Q: How can a small helical protein grip a surface where oily side chains lie among positively charged lysines? It has to cover the first kind without stranding the second away from water. The target is large ribosomal subunit protein bL9c from Ceramiales, possibly just one domain.

Target sequence: MVKKKIEVILKKDCANIGNKNKLIKVNRGYAFNYLIPNEIAEIATKNKIKHLNMFQIIQENKLQDNQIKAEQLENNLKKIKKITVFKKVGDENYIFGNINEKDIIERILKFTGIKLNKKQIKIPSIKQIGSFQIEINLFDNKFCQLKLNIIPINI

Starting minibinder: PSEEEEDEAFDRLSRELFSQKSDEELDDIFDDLASEYGRKVKTKRQARRYTRLLKTIDEIQEERALAQ

Computed backbone of the complex, before any changes:
């Protein structure tokens, strides 16, 4: 007896079957007696497939935009190589306050045209003047190291 | 001469000396000056001098980066 297969779209991640929104072919009985009644999958109608494809295109465009921005940012950061921040210094070379991500974001925006989020910048604990390394998230788990120079404000 | 005139002369001499150095040499000099700042600076005049040296190195390297 040949069992007919139908196409369904997964509504949630399901071990050994696939991830949410995947289009799969399954035995009709398995779909109608188990997957659909338990809200694990739904019938892959033309409209559902159309909406799924539109969603995927939107996600792919976002990914491409992020890759373009990451490439632009990396190229520009390689050219400038460093960011400089001026801080007031107290006794024994200690700076007052913390390094402000906002200043770094503004300088990167000025040189690259790209405005970063504070979450994209990883700054070590810096308490003195000197030269340090910071980490910039370029999107898609790509990271770039950038030199940070801390110079005293002249009084 | 005034304090401003001394600073301008100091900067002019510093820039002349540092402009002959590679970026790698300037990085080493910057690190040395920053380390000395914590150990050797005792007066406001010394702090100004070290700060101006650090700024001059930074400016030269930024100018070189933008010219490329």
């Amino acid at each position: 007896m040949v069992k007919k297969k139908i196409e369904v779209i997964l509504k949630k991640d399901c071990a050994n079957i696939g991830n949410k929104n995947k289009l799969i072919k399954v035995n009709r009985g398995y779909a109608f007696n188990y997957l659909i009644p338990n809200e694990i999958a739904e019938i892959a109608t033309k409209n559902k497939i159309k909406h799924l494809n539109m969603f995927q295109i939107i996600q792919e465009n976002k990914l491409q935009d992020n890759q373009i921005k990451a490439e632009q940012l990396e190229n520009n950061l390689k050219k400038i190589k460093k960011i400089t921040v001026f801080k007031k210094v107290g006794d024994e070379n200690y700076i007052f306050g913390n390094i402000n991500e906002k200043d770094i974001i503004e300088r990167i925006l000025k040189f690259t045209g790209i405005k970063l989020n504070k979450k994209q910048i990883k700054i070590p604990s810096i308490k003195q003047i000197g030269s340090f390394q910071i980490e910039i998230n370029l999107f898609d788990n790509k990271f770039c190291q950038l030199k940070l120079n801390i110079i005293p404000i002249n009084i | 001469p005034s304090e401003e005139e001394e600073d301008e002369a100091f900067d002019r001499l510093s820039r002349e000396l540092f402009s002959q150095k590679s970026d790698e040499e300037l990085d080493d000099i910057f690190d040395d000056l920053a380390s000395e700042y914590g150990r050797k600076v005792k007066t406001k005049r010394q702090a100004r001098r070290y700060t101006r040296l650090l700024k001059t190195i930074d400016e030269i390297q930024e100018e070189r980066a933008l010219a490329q």

A: The binder approaches with its second and third helices. Its residues run to 68, and every higher number here belongs to the target. All structures and binding outcomes are computed predictions, with no measurement behind them. Each mutant is compared with its parent, the best design so far.

Q: Take p.Asp7Asn+p.Lys55Met+p.Glu59Gln. Only Lys55, on helix 3, holds a contact, with target Phe86. What happens?

A: Predicted affinity is about the same, so the parent stays. Met55 keeps Phe86 and reaches Ile151. Methionine may simply stand in for lysine's hydrocarbon stem.

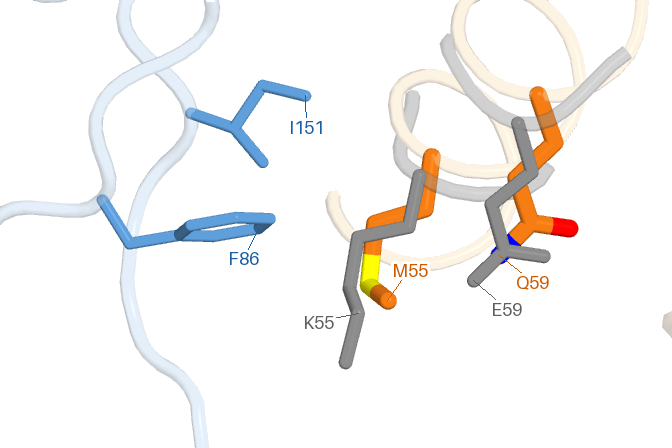
The swaps p.Lys55Met+p.Glu59Gln with Phe86 and Ile151, showing old side chains in gray, new ones in orange and target residues in blue. Dashes in these pictures mark polar contacts in a single prediction; the text goes by what most predictions agree on, which may be fewer bonds.

Q: What about p.Asp27Gly+p.Tyr37Met+p.Thr51Val? On helix 2, Asp27 forms a salt bridge with target Lys147, and Tyr37 lies against Asn93, Ile129 and Pro152. On helix 3, Thr51 meets Pro152 and Asn154.

A: Predicted affinity is lower. Gly27 cannot form the bridge, Met37 keeps only Ile129, and Val51 only Pro152. Although binder Asp31 takes over Lys147, the thinner packing may cost more than that restores.

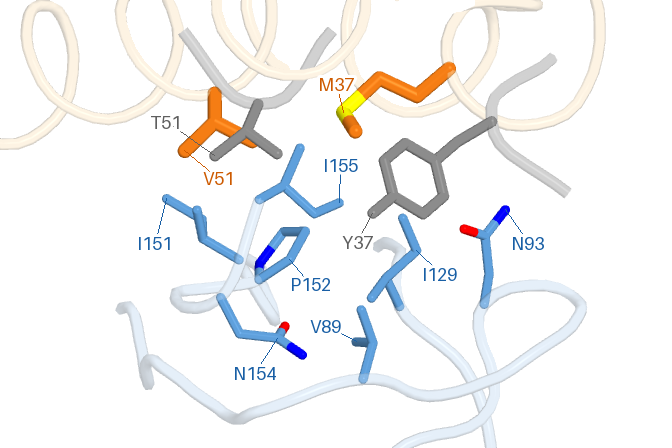
The swaps p.Tyr37Met+p.Thr51Val with target Asn93, Ile129, Pro152 and Asn154.

Q: And p.Ala34Val+p.Ala47Gln+p.Lys55Met? Ala34, on helix 2, grazes target Asn93, Ile129 and Gly130. Ala47 has no regular partner, and Lys55 touches Phe86.

A: Predicted affinity is higher, and this becomes the parent. Val34 settles against Ile129 and Gly130, its backbone hydrogen-bonding to Asn93. Gln47 brushes Asn154, and Met55 retains Phe86. Hydrogen bonds also appear from Tyr37 to Asn154 and from Thr51 to the Pro152 backbone. Valine plausibly fills spare room, though its contribution is not isolated.

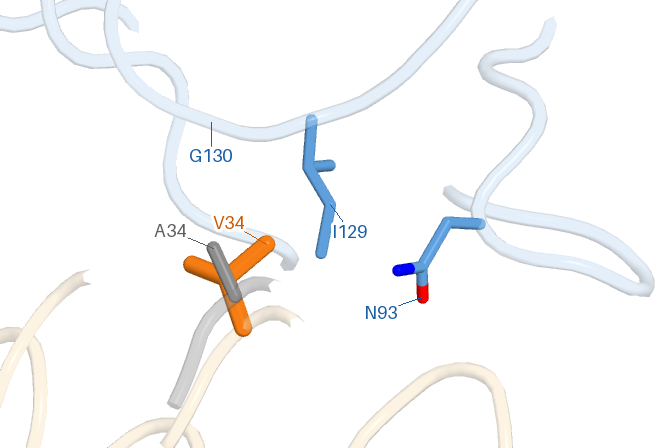
The swap p.Ala34Val beside target Asn93, Ile129 and Gly130.

Q: How does p.Gln20Lys+p.Val34Ser+p.Glu62Thr fare? It replaces that valine, the noncontacting Gln20, and Glu62, which rests against target Phe111 from helix 3.

A: It is predicted to be harmless, and the parent stays. Ser34 keeps the backbone bond and Ile129 but loses Gly130, while Thr62 leaves Phe111 and skims Lys82. A small polar residue apparently also fits at 34.

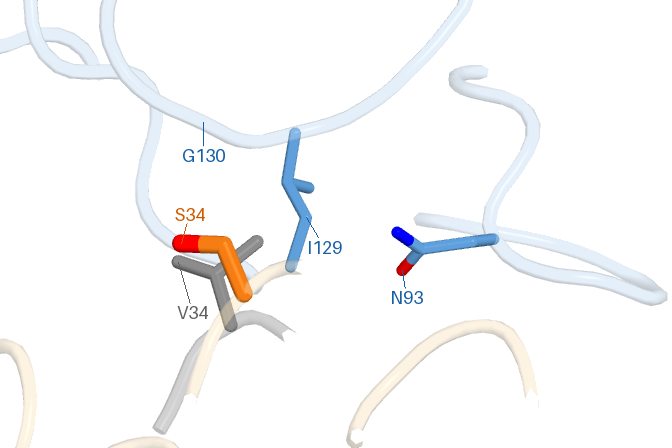
The swap p.Val34Ser beside target Asn93, Ile129 and Gly130.

Q: What of the aromatic pair p.Tyr37Trp+p.Glu62Phe? Tyr37 touches target Ile129 and Pro152 and bonds to Asn154, while Glu62 meets Phe111.

A: The pair is predicted to be harmful. Trp37 adds Val89 and Asn93 but gives up the Asn154 bond, and Phe62 stays on Phe111. Binder Asp58 switches its salt bridge from Lys82 to Arg107 and leaves Ile151. The added bulk may shift how the helices sit.

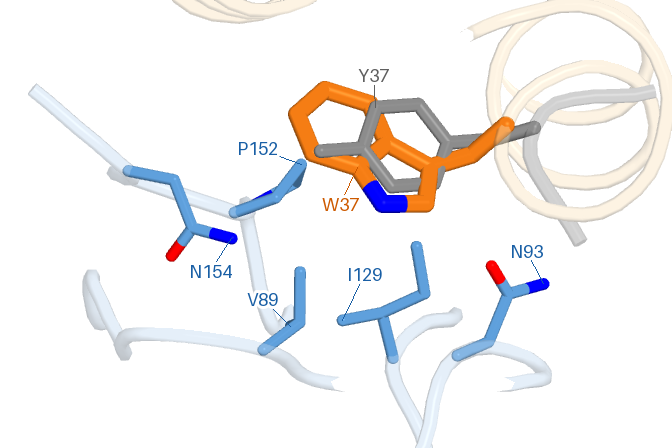
The swap p.Tyr37Trp among target Val89, Asn93, Ile129, Pro152 and Asn154.

Q: In p.Phe10Val+p.Leu53Met, the old residues sit on helices 1 and 3 with no lasting target contact. What is the result?

A: This mutant has higher predicted affinity and becomes the parent. Neither new residue engages the target, so contacts do not explain the gain. Altered packing within the binder is one possibility.

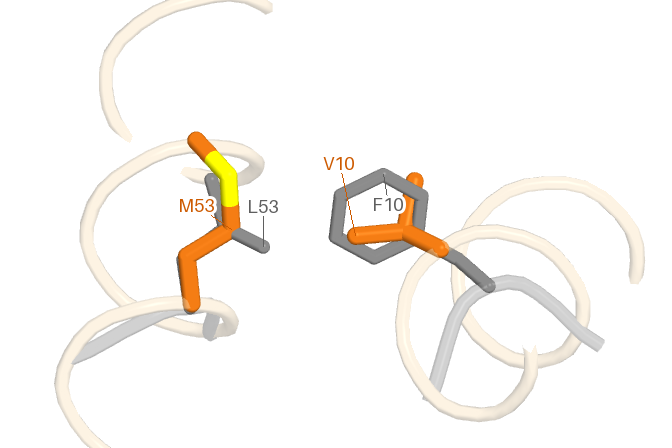
The swaps p.Phe10Val+p.Leu53Met, with no target residue near enough to draw.

Q: Consider p.Glu62Thr+p.Arg64Ile+p.Leu66Ala, all on helix 3. Glu62 touches target Phe111, Arg64 has no partner there, and Leu66 just reaches Lys79.

A: Predicted affinity is much lower. Thr62 only skims Lys82, Ile64 and Ala66 hold no contact, and binder Gln61 loses Lys82. Since Thr62 is tolerated in an earlier mutant, suspicion falls on the other swaps or the combination.

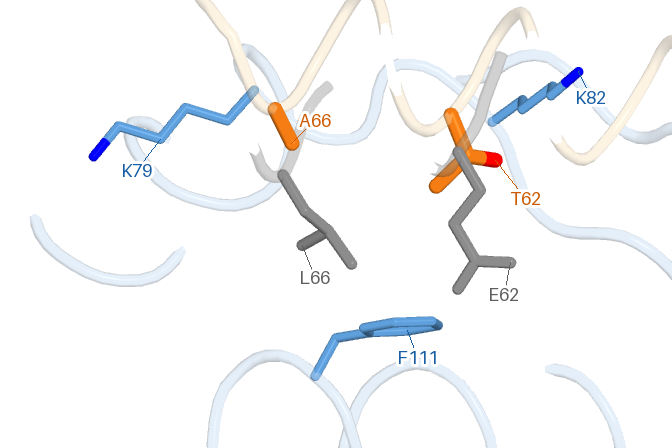
The swaps p.Glu62Thr+p.Leu66Ala with target Lys79, Lys82 and Phe111.

Q: What about p.Ser2Thr+p.Lys40Leu? Neither Ser2, in the opening loop, nor Lys40, on helix 2, engages the target.

A: Together they are predicted to be harmful. The replacements also stay off the target, and the interface offers no explanation.

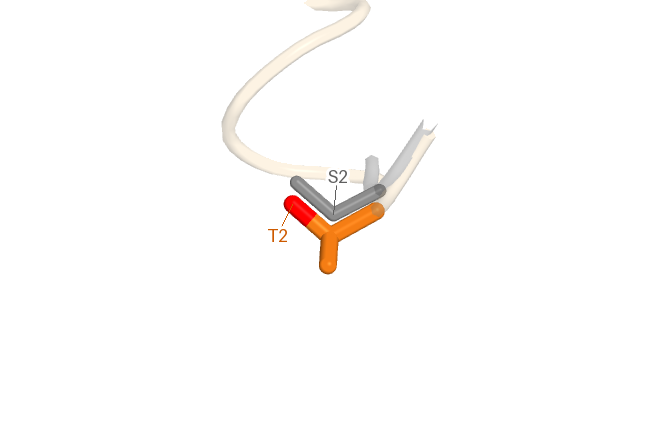
The swap p.Ser2Thr, with no target residue in drawing range.

Q: And p.Phe18Tyr+p.Val41Ala+p.Glu59Gln? These lie on helix 1, a loop and helix 3, all without a regular target partner.

A: The set is predicted to be helpful and is carried forward as the parent. The new residues make no lasting contact, but binder Leu66 now leans on Phe111. Any benefit seems indirect and cannot be assigned to one swap.

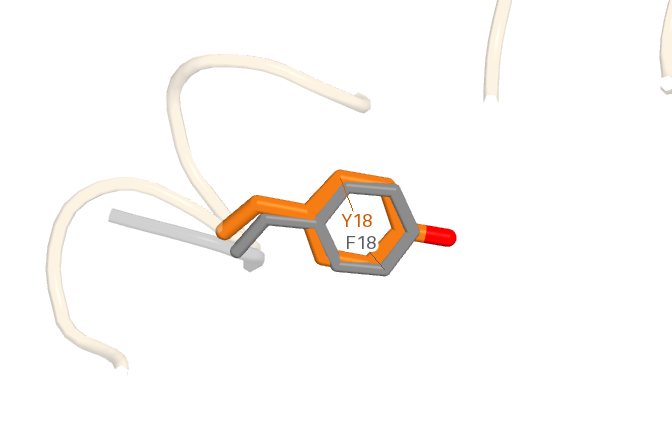
The swap p.Phe18Tyr, with no target residue close enough to show.

Q: How about p.Lys21Phe+p.Leu54Met? Lys21 is a noncontacting loop residue, while Leu54, on helix 3, sits against target Ile151 and Pro152.

A: Predicted affinity is far lower. The binder cannot be placed reliably, so its new contacts are unknown. Branched leucine may fit that nonpolar patch better than flexible methionine, but Phe21 could equally be responsible.

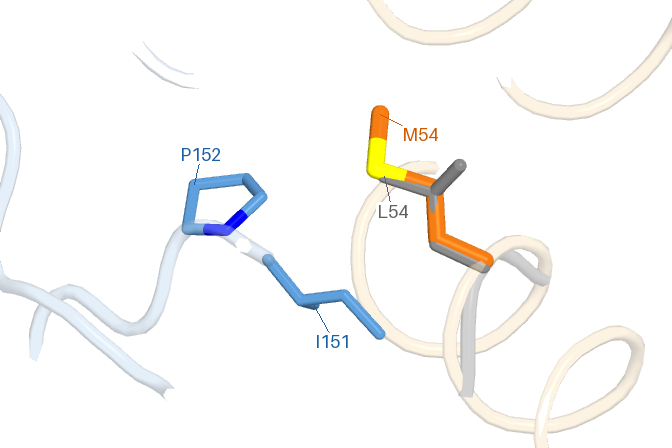
The swap p.Leu54Met, overlaid on the parent's pose beside target Ile151 and Pro152.

Q: What does p.Val34Phe+p.Glu62Arg+p.Gln68Asn do? Val34 meets target Asn93, Ile129 and Gly130, Glu62 meets Phe111, and the backbone of terminal Gln68 bonds to Lys79.

A: It is predicted to be very harmful. Phe34 reaches Ile150 but loses the Asn93 bond, and the Tyr37–Asn154 and Asp27–Lys147 links disappear. Arg62 keeps Phe111 and bonds to the Lys82 backbone, while Asn68 only brushes Lys79. A ring at 34 may wedge helix 2 out of position.

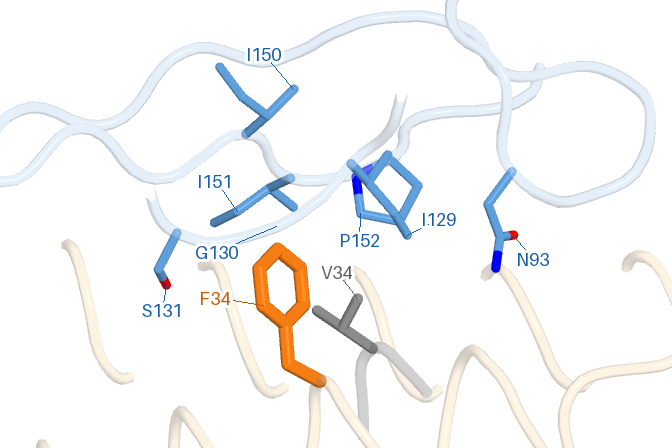
The swap p.Val34Phe among target Asn93, Ile129, Gly130 and Ile150.

Q: Take p.Val10Leu+p.Asp23Asn+p.Asp28Lys. Only Asp23, on helix 2, reaches the target, glancing off Lys81.

A: Predicted affinity is essentially unchanged, and the parent stays. None of the replacements holds a contact, which suggests these negative charges contribute little.

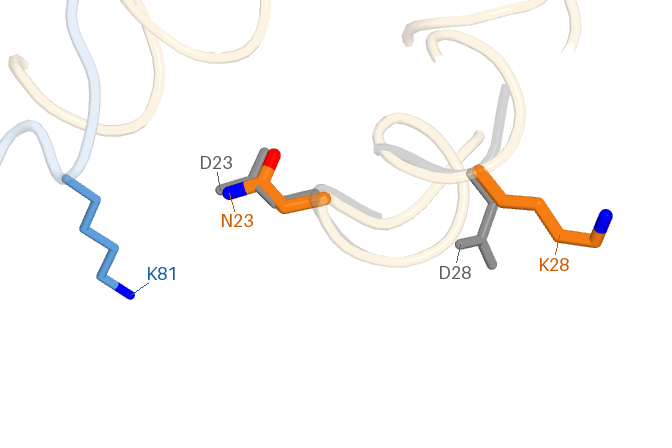
The swaps p.Asp23Asn+p.Asp28Lys with target Lys81.

Q: And p.Asp27Ala+p.Asp31Glu+p.Thr51Arg? Asp27 pairs with target Lys147, Asp31 grazes Ser131, and Thr51 bonds to the Pro152 backbone.

A: Here predicted affinity is much lower. Ala27 loses the salt bridge, and Glu31 does not replace it. Arg51 keeps the bond and lies along Pro152 and Ile153, but Tyr37 loses its bond to Asn154. The missing polar links probably outweigh the added packing.

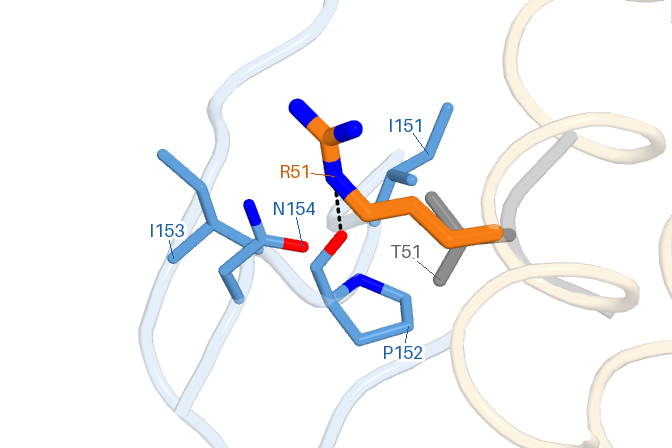
The swap p.Thr51Arg beside target Ile151, Pro152, Ile153 and Asn154.

Q: What follows from p.Asp27Thr+p.Gly38His+p.Ala65Trp? Asp27 pairs with target Lys147, Gly38 on helix 2 bonds through its backbone to Asn93, and Ala65 on helix 3 touches Ile80.

A: The mutant is predicted to be strongly harmful. Thr27 cedes the bridge to Asp31. His38 meets Asn93 and bonds to the Ile129 backbone, while Val34 loses its links to both. Trp65 spreads across Lys79, Ile80 and Phe111. The larger residues seem to win contacts at the expense of the existing fit.

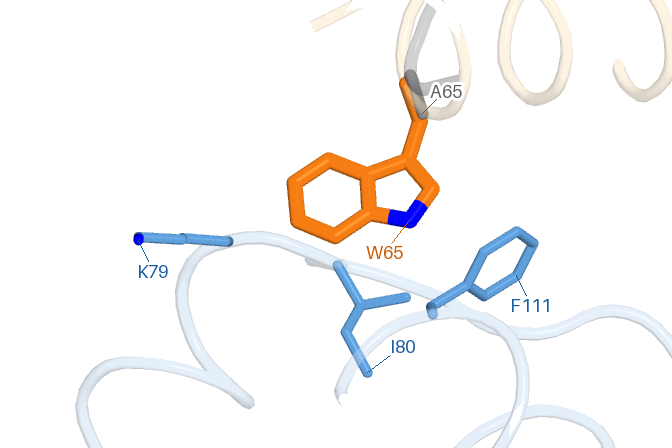
The swap p.Ala65Trp with target Lys79, Ile80 and Phe111, the parent overlaid on the mutant's pose.

Q: What about p.Gln61Asp+p.Ala65Gln? These helix 3 residues touch target Lys82 and Ile80, respectively.

A: Predicted affinity is lower. Gln65 keeps Ile80, and Asp61 forms a salt bridge with Lys82, as does Asp27. However, Asp58 leaves Lys82 for Arg107 and loses Ile151, so the new pairing may merely displace a better arrangement.

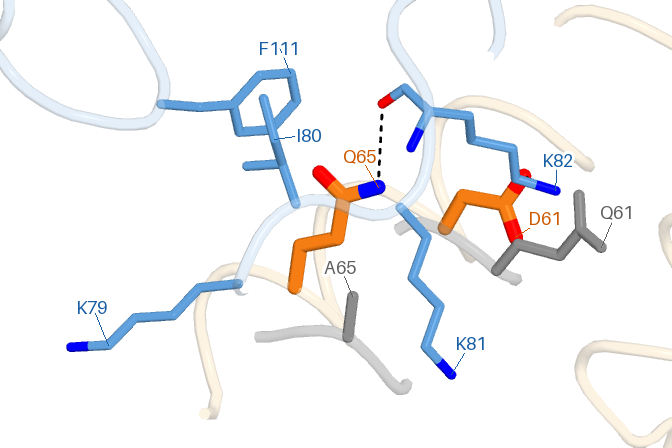
The swaps p.Gln61Asp+p.Ala65Gln with target Ile80, Lys82 and Phe111.

Q: Consider p.Phe30Val+p.Ala65Arg. Phe30, on helix 2, covers target Gly130, Asn149 and Ile151, and Ala65 meets Ile80.

A: Much lower affinity is predicted. Val30 scarcely reaches Asn149 and Ile151, and the Asp27–Lys147 and Val34–Asn93 links go. Arg65 retains Ile80 but brings positive charge near target Arg107. Lost cover and repulsion are both plausible causes.

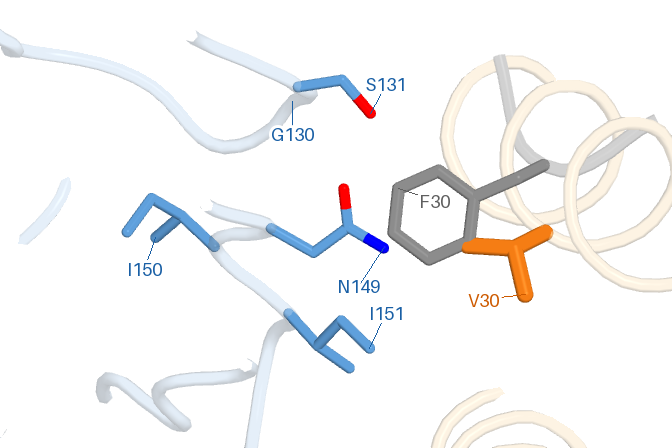
The swap p.Phe30Val with target Gly130, Asn149 and Ile151.

Q: How does p.Leu13Glu+p.Arg64Ile fare? Neither old residue, on helices 1 and 3, has a regular target contact.

A: It is predicted to be harmless, leaving the parent in place. Neither replacement engages the target, and Leu66 loses Phe111, so that contact seems dispensable. Tolerance of Ile64 also points to p.Leu66Ala, or the combination, in the earlier mutant containing both.

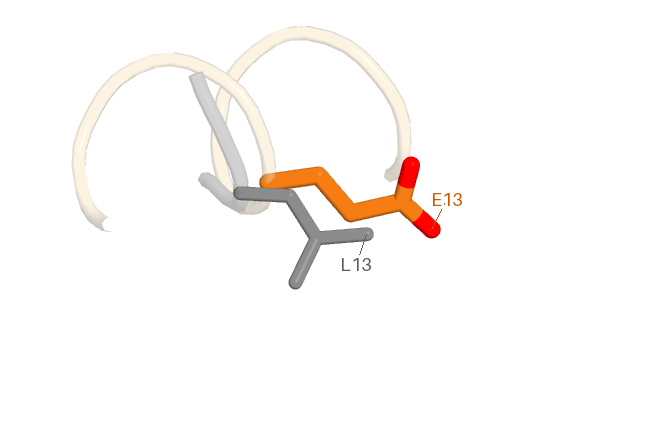
The swap p.Leu13Glu, with no target residue near enough to draw.

Q: And p.Gly38Asn+p.Glu62Ser+p.Ala65Ile? Gly38 bonds to target Asn93, Glu62 touches Phe111, and Ala65 touches Ile80.

A: Predicted affinity is far lower. Ser62 and Ile65 keep those partners, but Asn38 only skims Asn93, Gln128 and Ile129. Val34 also loses its Asn93 bond, and Asp27 and Asp58 change salt-bridge partners. As with histidine, a side chain at 38 may obstruct close approach, although both mutants also enlarge residue 65.

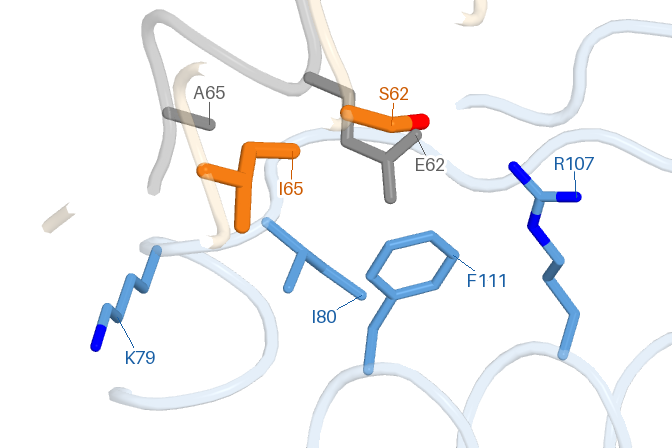
The swaps p.Glu62Ser+p.Ala65Ile with target Lys79, Ile80, Arg107 and Phe111.

Q: Which design is best overall?

A: The current parent, whose predicted affinity is much higher than the starting design's and whose interface is modelled with confidence. It carries p.Phe10Val+p.Phe18Tyr+p.Ala34Val+p.Val41Ala+p.Ala47Gln+p.Leu53Met+p.Lys55Met+p.Glu59Gln.

Final sequence: PSEEEEDEAVDRLSRELYSQKSDEELDDIFDDLVSEYGRKAKTKRQQRRYTRMLMTIDQIQEERALAQ

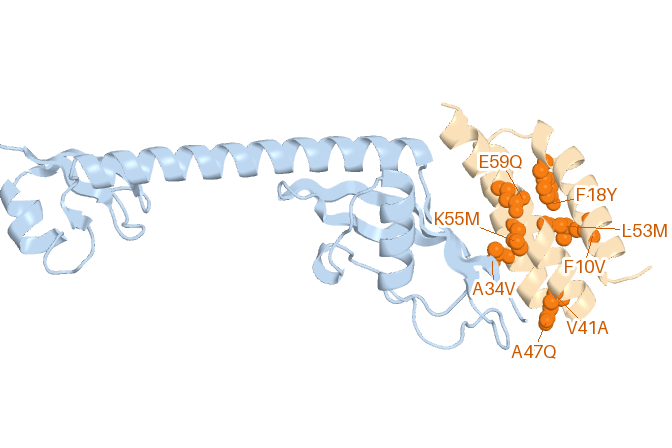
The final complex, with the target pale blue, the binder pale orange and side chains that differ from the start as orange spheres.

Q: So what does this target want from a binder?

A: The predictions favor a close-fitting nonpolar center: an aromatic ring at 30 and leucine at 54 around target Ile151, a compact valine or serine at 34 against Ile129, and methionine or lysine at 55 on Phe86. Around it, they favor well-placed polar links. Asp27 pairs with Lys147, Asp58 with Lys82 and Thr84, Tyr37 with Asn154, and Thr51 with the Pro152 backbone, while the backbone at 34 and 38 bonds to Asn93.

They also favor keeping Gly38 and Ala65 small. They disfavor bulk at 34, shrinking Phe30, removing the charge at 27, and positive charge near target Arg107. Because the swaps come in groups, each preference is an inference. Changes away from the interface can move predicted affinity either way, and extra contacts are a poor guide when they displace established ones.